The target was a bacterial EthD domain-containing protein: MHIAILVRRLREGMGYEDFVKAWYPDKGFGFASGRGPIVATSVADPREIVTVALFELKPGEEMDAAMERIAEQEAVRHDRIEQVIESTSLRGLYEANEEFDFASDESVAAGRPDYVERS

The starting binder was a nanobody, numbered sequentially along its chain: EVQLVESGGGLVQPGGSLRLSCAASGRTISTYDVGWFRQAPGQEREFVALIRFSGGRTDYSDSAKGRFTISRDNAKNTVYLQMNSLKPEDTGVYFCAARRWLMDEFLYWGQGTQVTVSS

Nothing was measured in a lab: every structure and outcome here was a computed prediction.

## Variant 1: R27Y and L102V

In the binder's CDR1, Arg27 formed salt bridges with target Glu62 and Glu68 and lay against Asp64. In its CDR3, Leu102 touched target Met67 and shared a backbone hydrogen bond with Gly92. I'd call R27Y with L102V a predicted winner for binding, and the pair became the current lead.

Tyr27 rested on target Asp64 and Glu68, while the smaller Val102 kept the backbone bond and met target Leu93. Valine's preference for extended backbones may have suited pairing with that strand, though this variant could not separate the two edits.

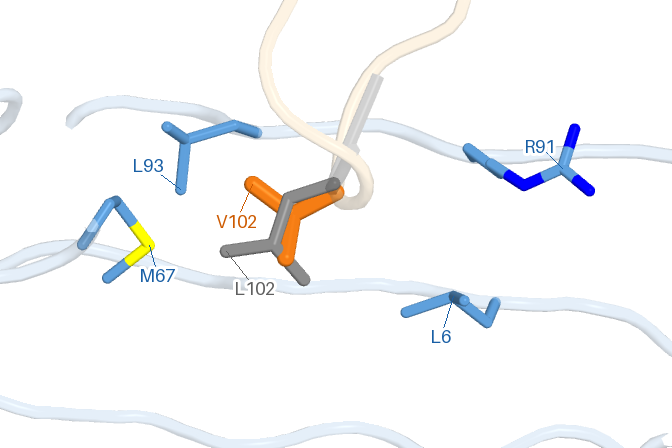
L102V near target Leu6, Met67, Arg91 and Leu93, with the old side chain gray, the new one orange and target residues blue. These views use one predicted model apiece and draw its polar contacts as dashes; some don't hold up in repeat predictions, and the text doesn't count them.

## Variant 2: R52W

The binder was changed by R52W, replacing a CDR2 arginine close to the like charge of target Arg91. What followed for predicted binding was severe impairment.

Trp52 lay against target His78 and Arg91, but binder Tyr27 and Thr28 lost contacts with target Glu68. The bulky ring may have shifted the binder, outweighing any relief from repulsion.

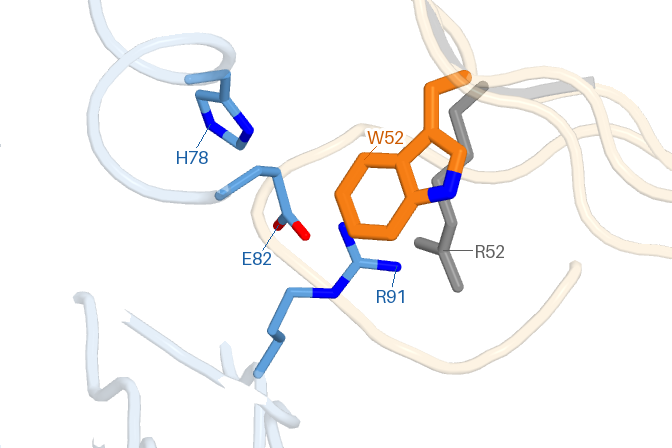
R52W beside target His78, Glu82 and Arg91.

## Variant 3: R57S

Binder Arg57, in CDR2, leaned on target Glu82. Against the target, the R57S form was predicted to perform far worse than the current lead.

No reliable pose emerged. Serine probably lacked the reach and positive charge that suited this acidic stretch of helix.

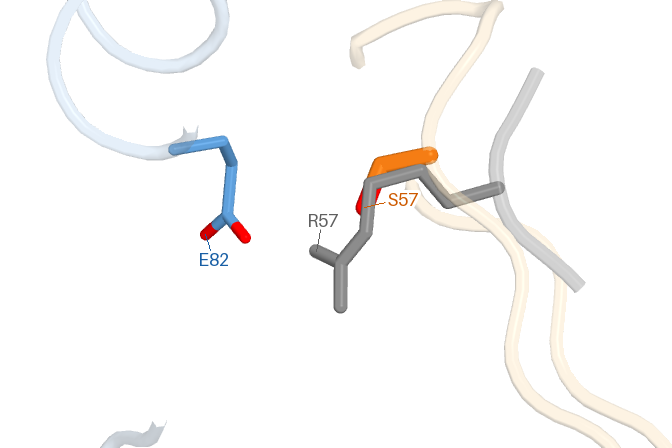
R57S beside target Glu82.

## Variant 4: R99S

Consider R99S, which removed a CDR3 arginine near target Arg91. Relative to the current lead, predicted affinity was sharply lowered.

The binder could not be placed with confidence, and the old contact, an apparent repulsion, did not explain the loss. Arg99 may have supported the loop's shape.

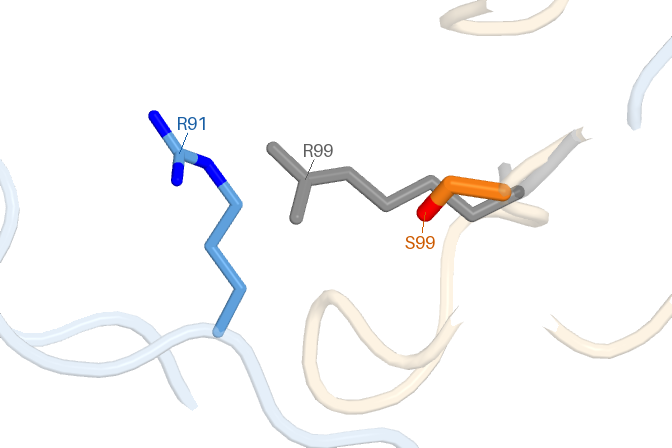
R99S near target Arg91, laid onto the earlier design's pose.

## Variant 5: S54D

Binder Ser54, in CDR2, sat against target Ala75. I'd call S54D a heavy loser for predicted binding compared with the current lead.

Its bound position was uncertain. A likely cause was the new negative charge near target Asp79, where a small neutral side chain had fitted.

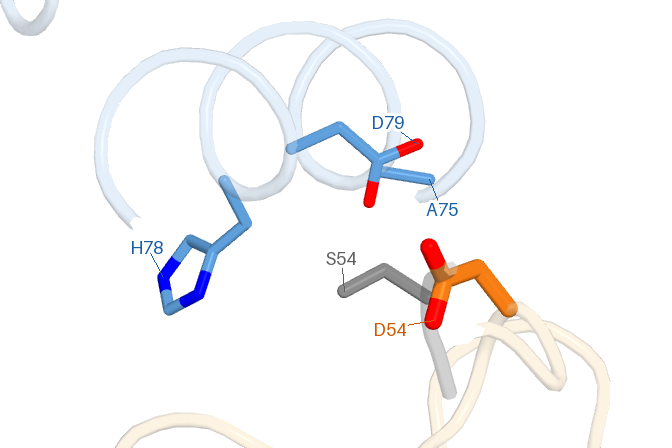
S54D laid onto the earlier design's pose, with target Ala75, His78 and Asp79.

## Variant 6: Y32L

The binder's CDR1 was changed by Y32L, at a tyrosine that only grazed target Asp64. A large impairment of modelled binding followed.

No dependable pose was found, and so light a contact hardly explained the drop. The ring may have braced the binder's loops, and leucine also lacked the hydroxyl that had bonded to target Asp64 in the starting design.

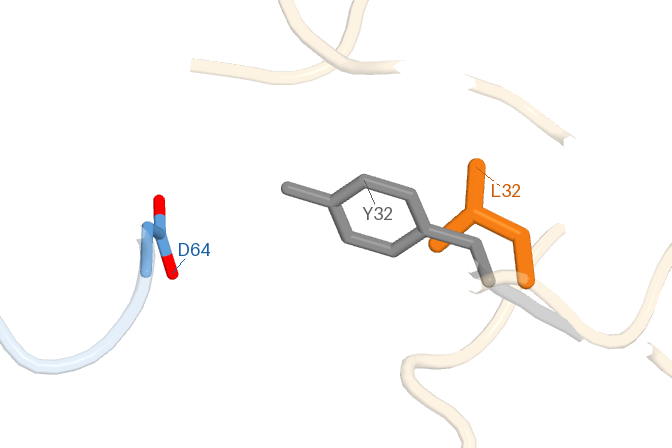
Y32L next to target Asp64.

## Variant 7: G55N and D104I

Binder Gly55, in CDR2, hydrogen-bonded through its backbone to target Asp79. Binder Asp104, in CDR3, held target Arg91 through packing, a salt bridge and hydrogen bonds to its backbone. The form with G55N and D104I was predicted to perform far worse than the current lead.

The complex could not be modelled confidently. Isoleucine could not supply aspartate's polar side-chain bonds, and asparagine may have strained CDR2, so either edit could have been responsible.

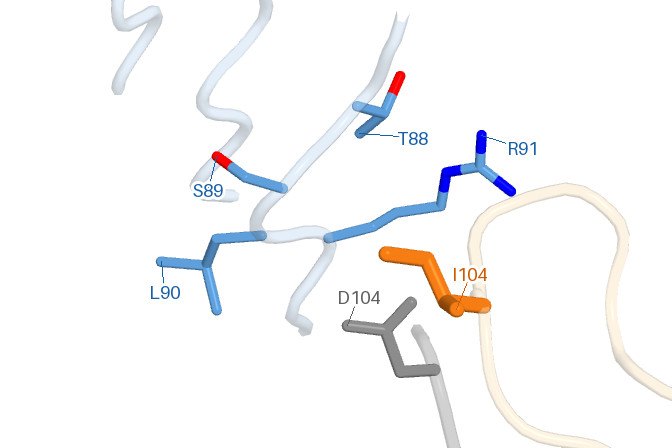
D104I alongside target Thr88, Ser89, Leu90 and Arg91.

## Variant 8: M103E

Consider M103E, at a CDR3 methionine that merely brushed target Arg91, Gly92 and Leu93. Predicted affinity was raised, and this variant became the current lead.

Glu103 settled against target Leu93, while binder Thr31 gained contact with target Met67 and Glu68. Negative charge may have suited the neighbourhood of target Arg91, although Glu103 formed no salt bridge.

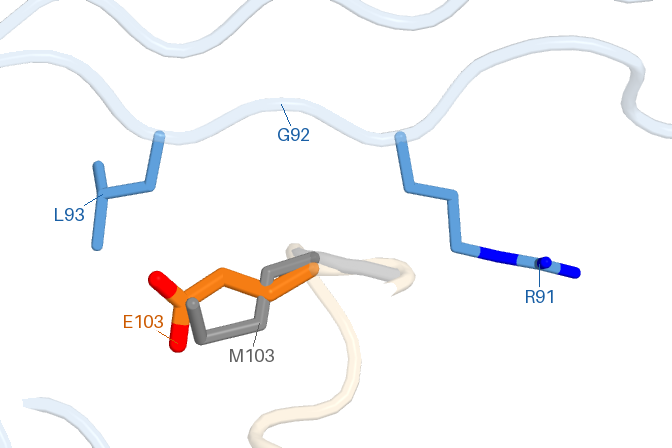
M103E beside target Arg91, Gly92 and Leu93.

## Variant 9: Y27R

Y27R restored the binder's original arginine where Tyr27 lay across target Asp64, Ala65 and Glu68. I'd call it a predicted loser for binding against the current lead.

Arg27 regained its salt bridges to target Glu62 and Glu68, but binder Thr28 lost its backbone bond to that same Glu68, and binder Thr31 left target Met67. The bridges, probably exposed to water, seemed not to repay those losses.

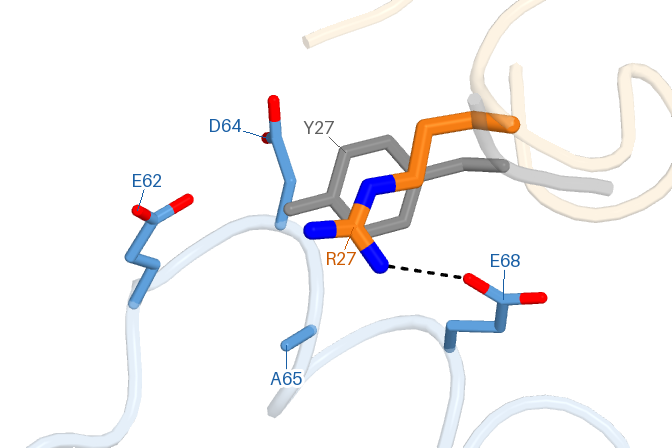
Y27R among target Glu62, Asp64, Ala65 and Glu68.

## Variant 10: S30G and D104H

The binder was changed by S30G, at a CDR1 serine that skimmed target Ala71, and D104H, at the aspartate gripping target Arg91. Predicted binding was greatly impaired.

Gly30 made no stable contact, and His104 only grazed target Arg91, without the salt bridge or hydrogen bonds. Losing those was the likelier cause, though glycine's flexibility could have contributed.

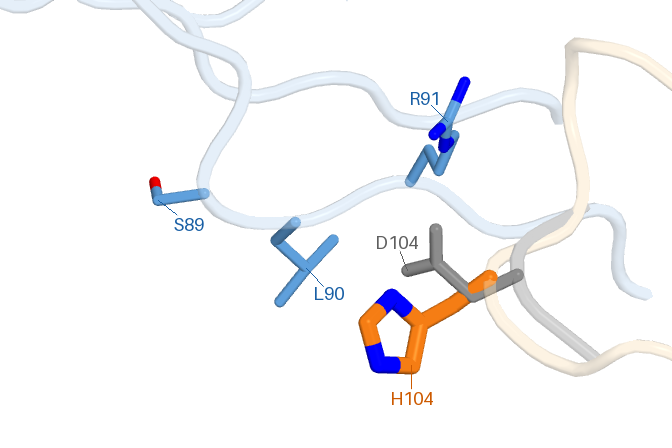
D104H alongside target Ser89, Leu90 and Arg91.

## Variant 11: Y32K and W101R

Binder Tyr32 lightly touched target Asp64, while Trp101 in CDR3 pressed against target Met67 and Glu74. The form with Y32K and W101R performed far worse than the current lead in predicted binding.

It had no trustworthy pose. Trading aromatic rings for flexible, charged chains probably spoiled packing against the helical face, but neither edit was tested alone.

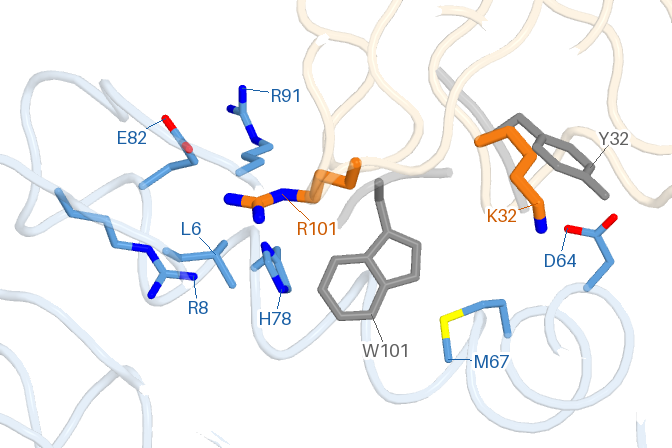
W101R and Y32K laid onto the earlier design's pose, with target residues including Asp64, Met67, His78 and Arg91.

## Variant 12: Y27L

Consider Y27L, which replaced the binder's ring over target Asp64, Ala65 and Glu68. Predicted affinity was neither appreciably raised nor lowered, and the current lead kept tyrosine.

Leu27 scarcely reached target Glu68, while binder Tyr32 gained a hydrogen bond to target Asp64. Together with the arginine result, this suggested that being uncharged mattered more here than being aromatic.

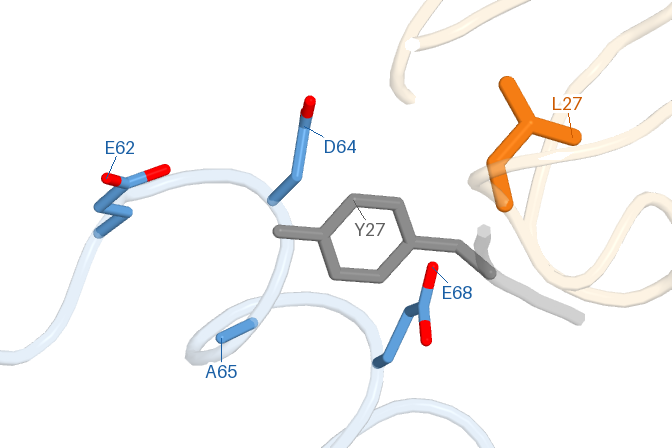
Y27L near target Glu62, Asp64, Ala65 and Glu68.

## Variant 13: E103L

Binder Glu103 rested on target Leu93. I'd call E103L a predicted loser for binding, far behind the current lead.

No convincing pose emerged. Since glutamate had outperformed both methionine and leucine, the position apparently favored a polar or acidic tip despite its hydrophobic neighbour.

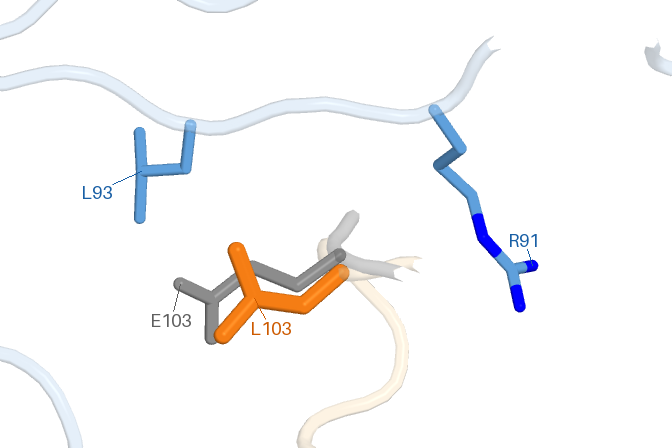
E103L beside target Arg91 and Leu93.

## Variant 14: Y27R and E103L

The binder was changed by Y27R and E103L together, replacing the tyrosine on target Asp64, Ala65 and Glu68 and the glutamate on target Leu93. What followed was a steep fall in computed binding.

The binder's placement was unreliable. Each edit had hurt alone, and nothing suggested that one compensated for the other.

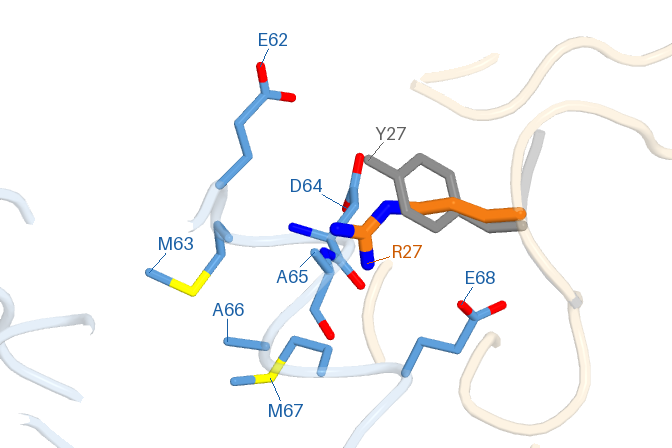
Y27R laid onto the earlier design's pose, with target Glu62 through Glu68.

## Variant 15: R100Y

Binder Arg100, in CDR3, touched target Met63 and formed a salt bridge with Asp64. Against the target, the R100Y form was predicted to perform better than the current lead, and took its place.

Tyr100 nestled against target Met63, Asp64, Met67 and Leu93 and hydrogen-bonded to Asp64. Binder Trp101 gained a hydrogen bond to target Glu74, and binder Val102 reached target Leu6. The ring probably filled the hydrophobic space between helix and strand while preserving a polar link.

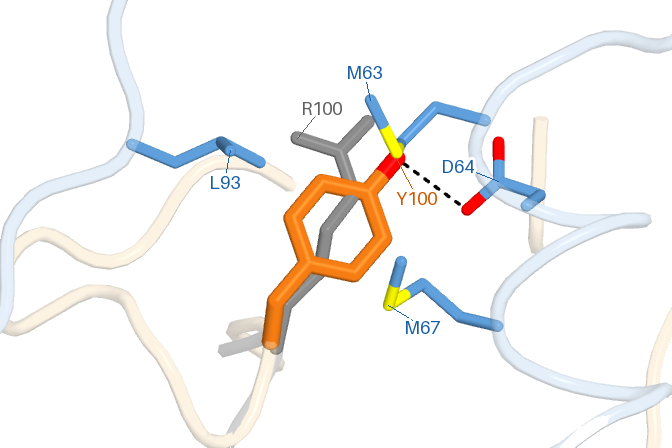
R100Y among target Met63, Asp64, Met67 and Leu93.

## Variant 16: Y100S

Consider Y100S, which kept a hydroxyl but removed the binder's ring from target Met63, Asp64, Met67 and Leu93. Relative to the current lead, expected affinity was greatly lowered.

The pose was uncertain. Serine was presumably too short to span a gap that both arginine and tyrosine had crossed.

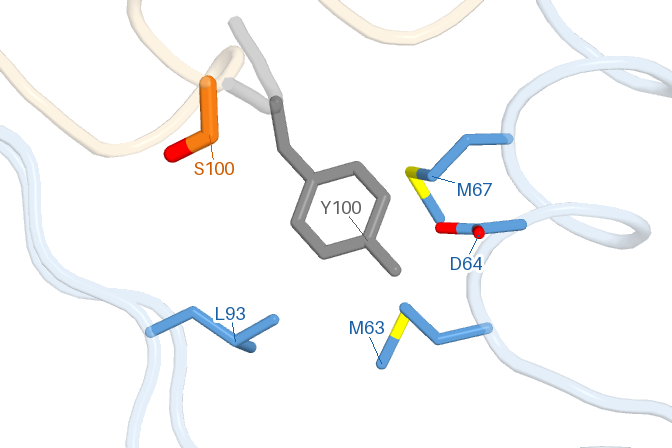
Y100S among target Met63, Asp64, Met67 and Leu93.

## What the predictions favored

The best design, variant 15, carried R27Y, R100Y, L102V and M103E and was predicted to bind far better than the start: EVQLVESGGGLVQPGGSLRLSCAASGYTISTYDVGWFRQAPGQEREFVALIRFSGGRTDYSDSAKGRFTISRDNAKNTVYLQMNSLKPEDTGVYFCAARYWVEDEFLYWGQGTQVTVSS

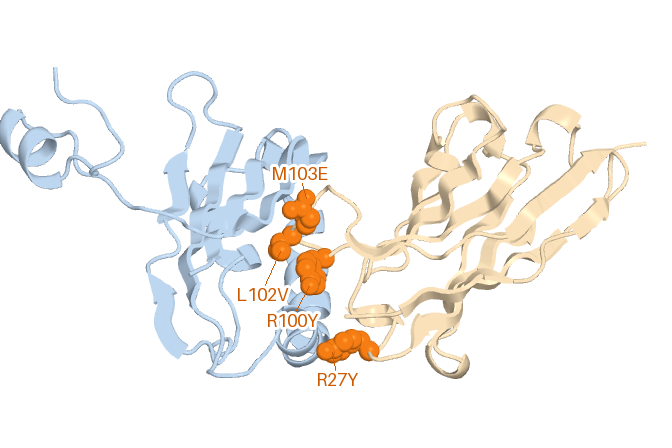
The final complex, with the target pale blue, the binder pale orange and side chains that differ from the start as orange spheres.

The predictions favored a CDR3 spanning the target's helical face and neighbouring strand. Large aromatics at binder positions 100 and 101 covered the patch around target Met67. Along target Arg91 to Leu93, the binder did best with a compact valine at 102 and acidic residues at 103 and 104, though positions 101, 102 and 104 were only edited alongside others.

On the flanks, the binder's CDR1 favored uncharged tyrosine or leucine at 27 and tyrosine at 32. Its CDR2 favored a small neutral residue at 54 and arginine at 57, facing target Asp79 and Glu82.

The predictions argued against giving the binder an acid at 54, leucine at 103 or a short side chain at 57 or 100. They also warned against judging by charge pairs alone: binder arginines with salt bridges, at 27 and 100, were bettered by tyrosine, while replacing those that seemed repelled by target Arg91, at 52 and 99, cost heavily.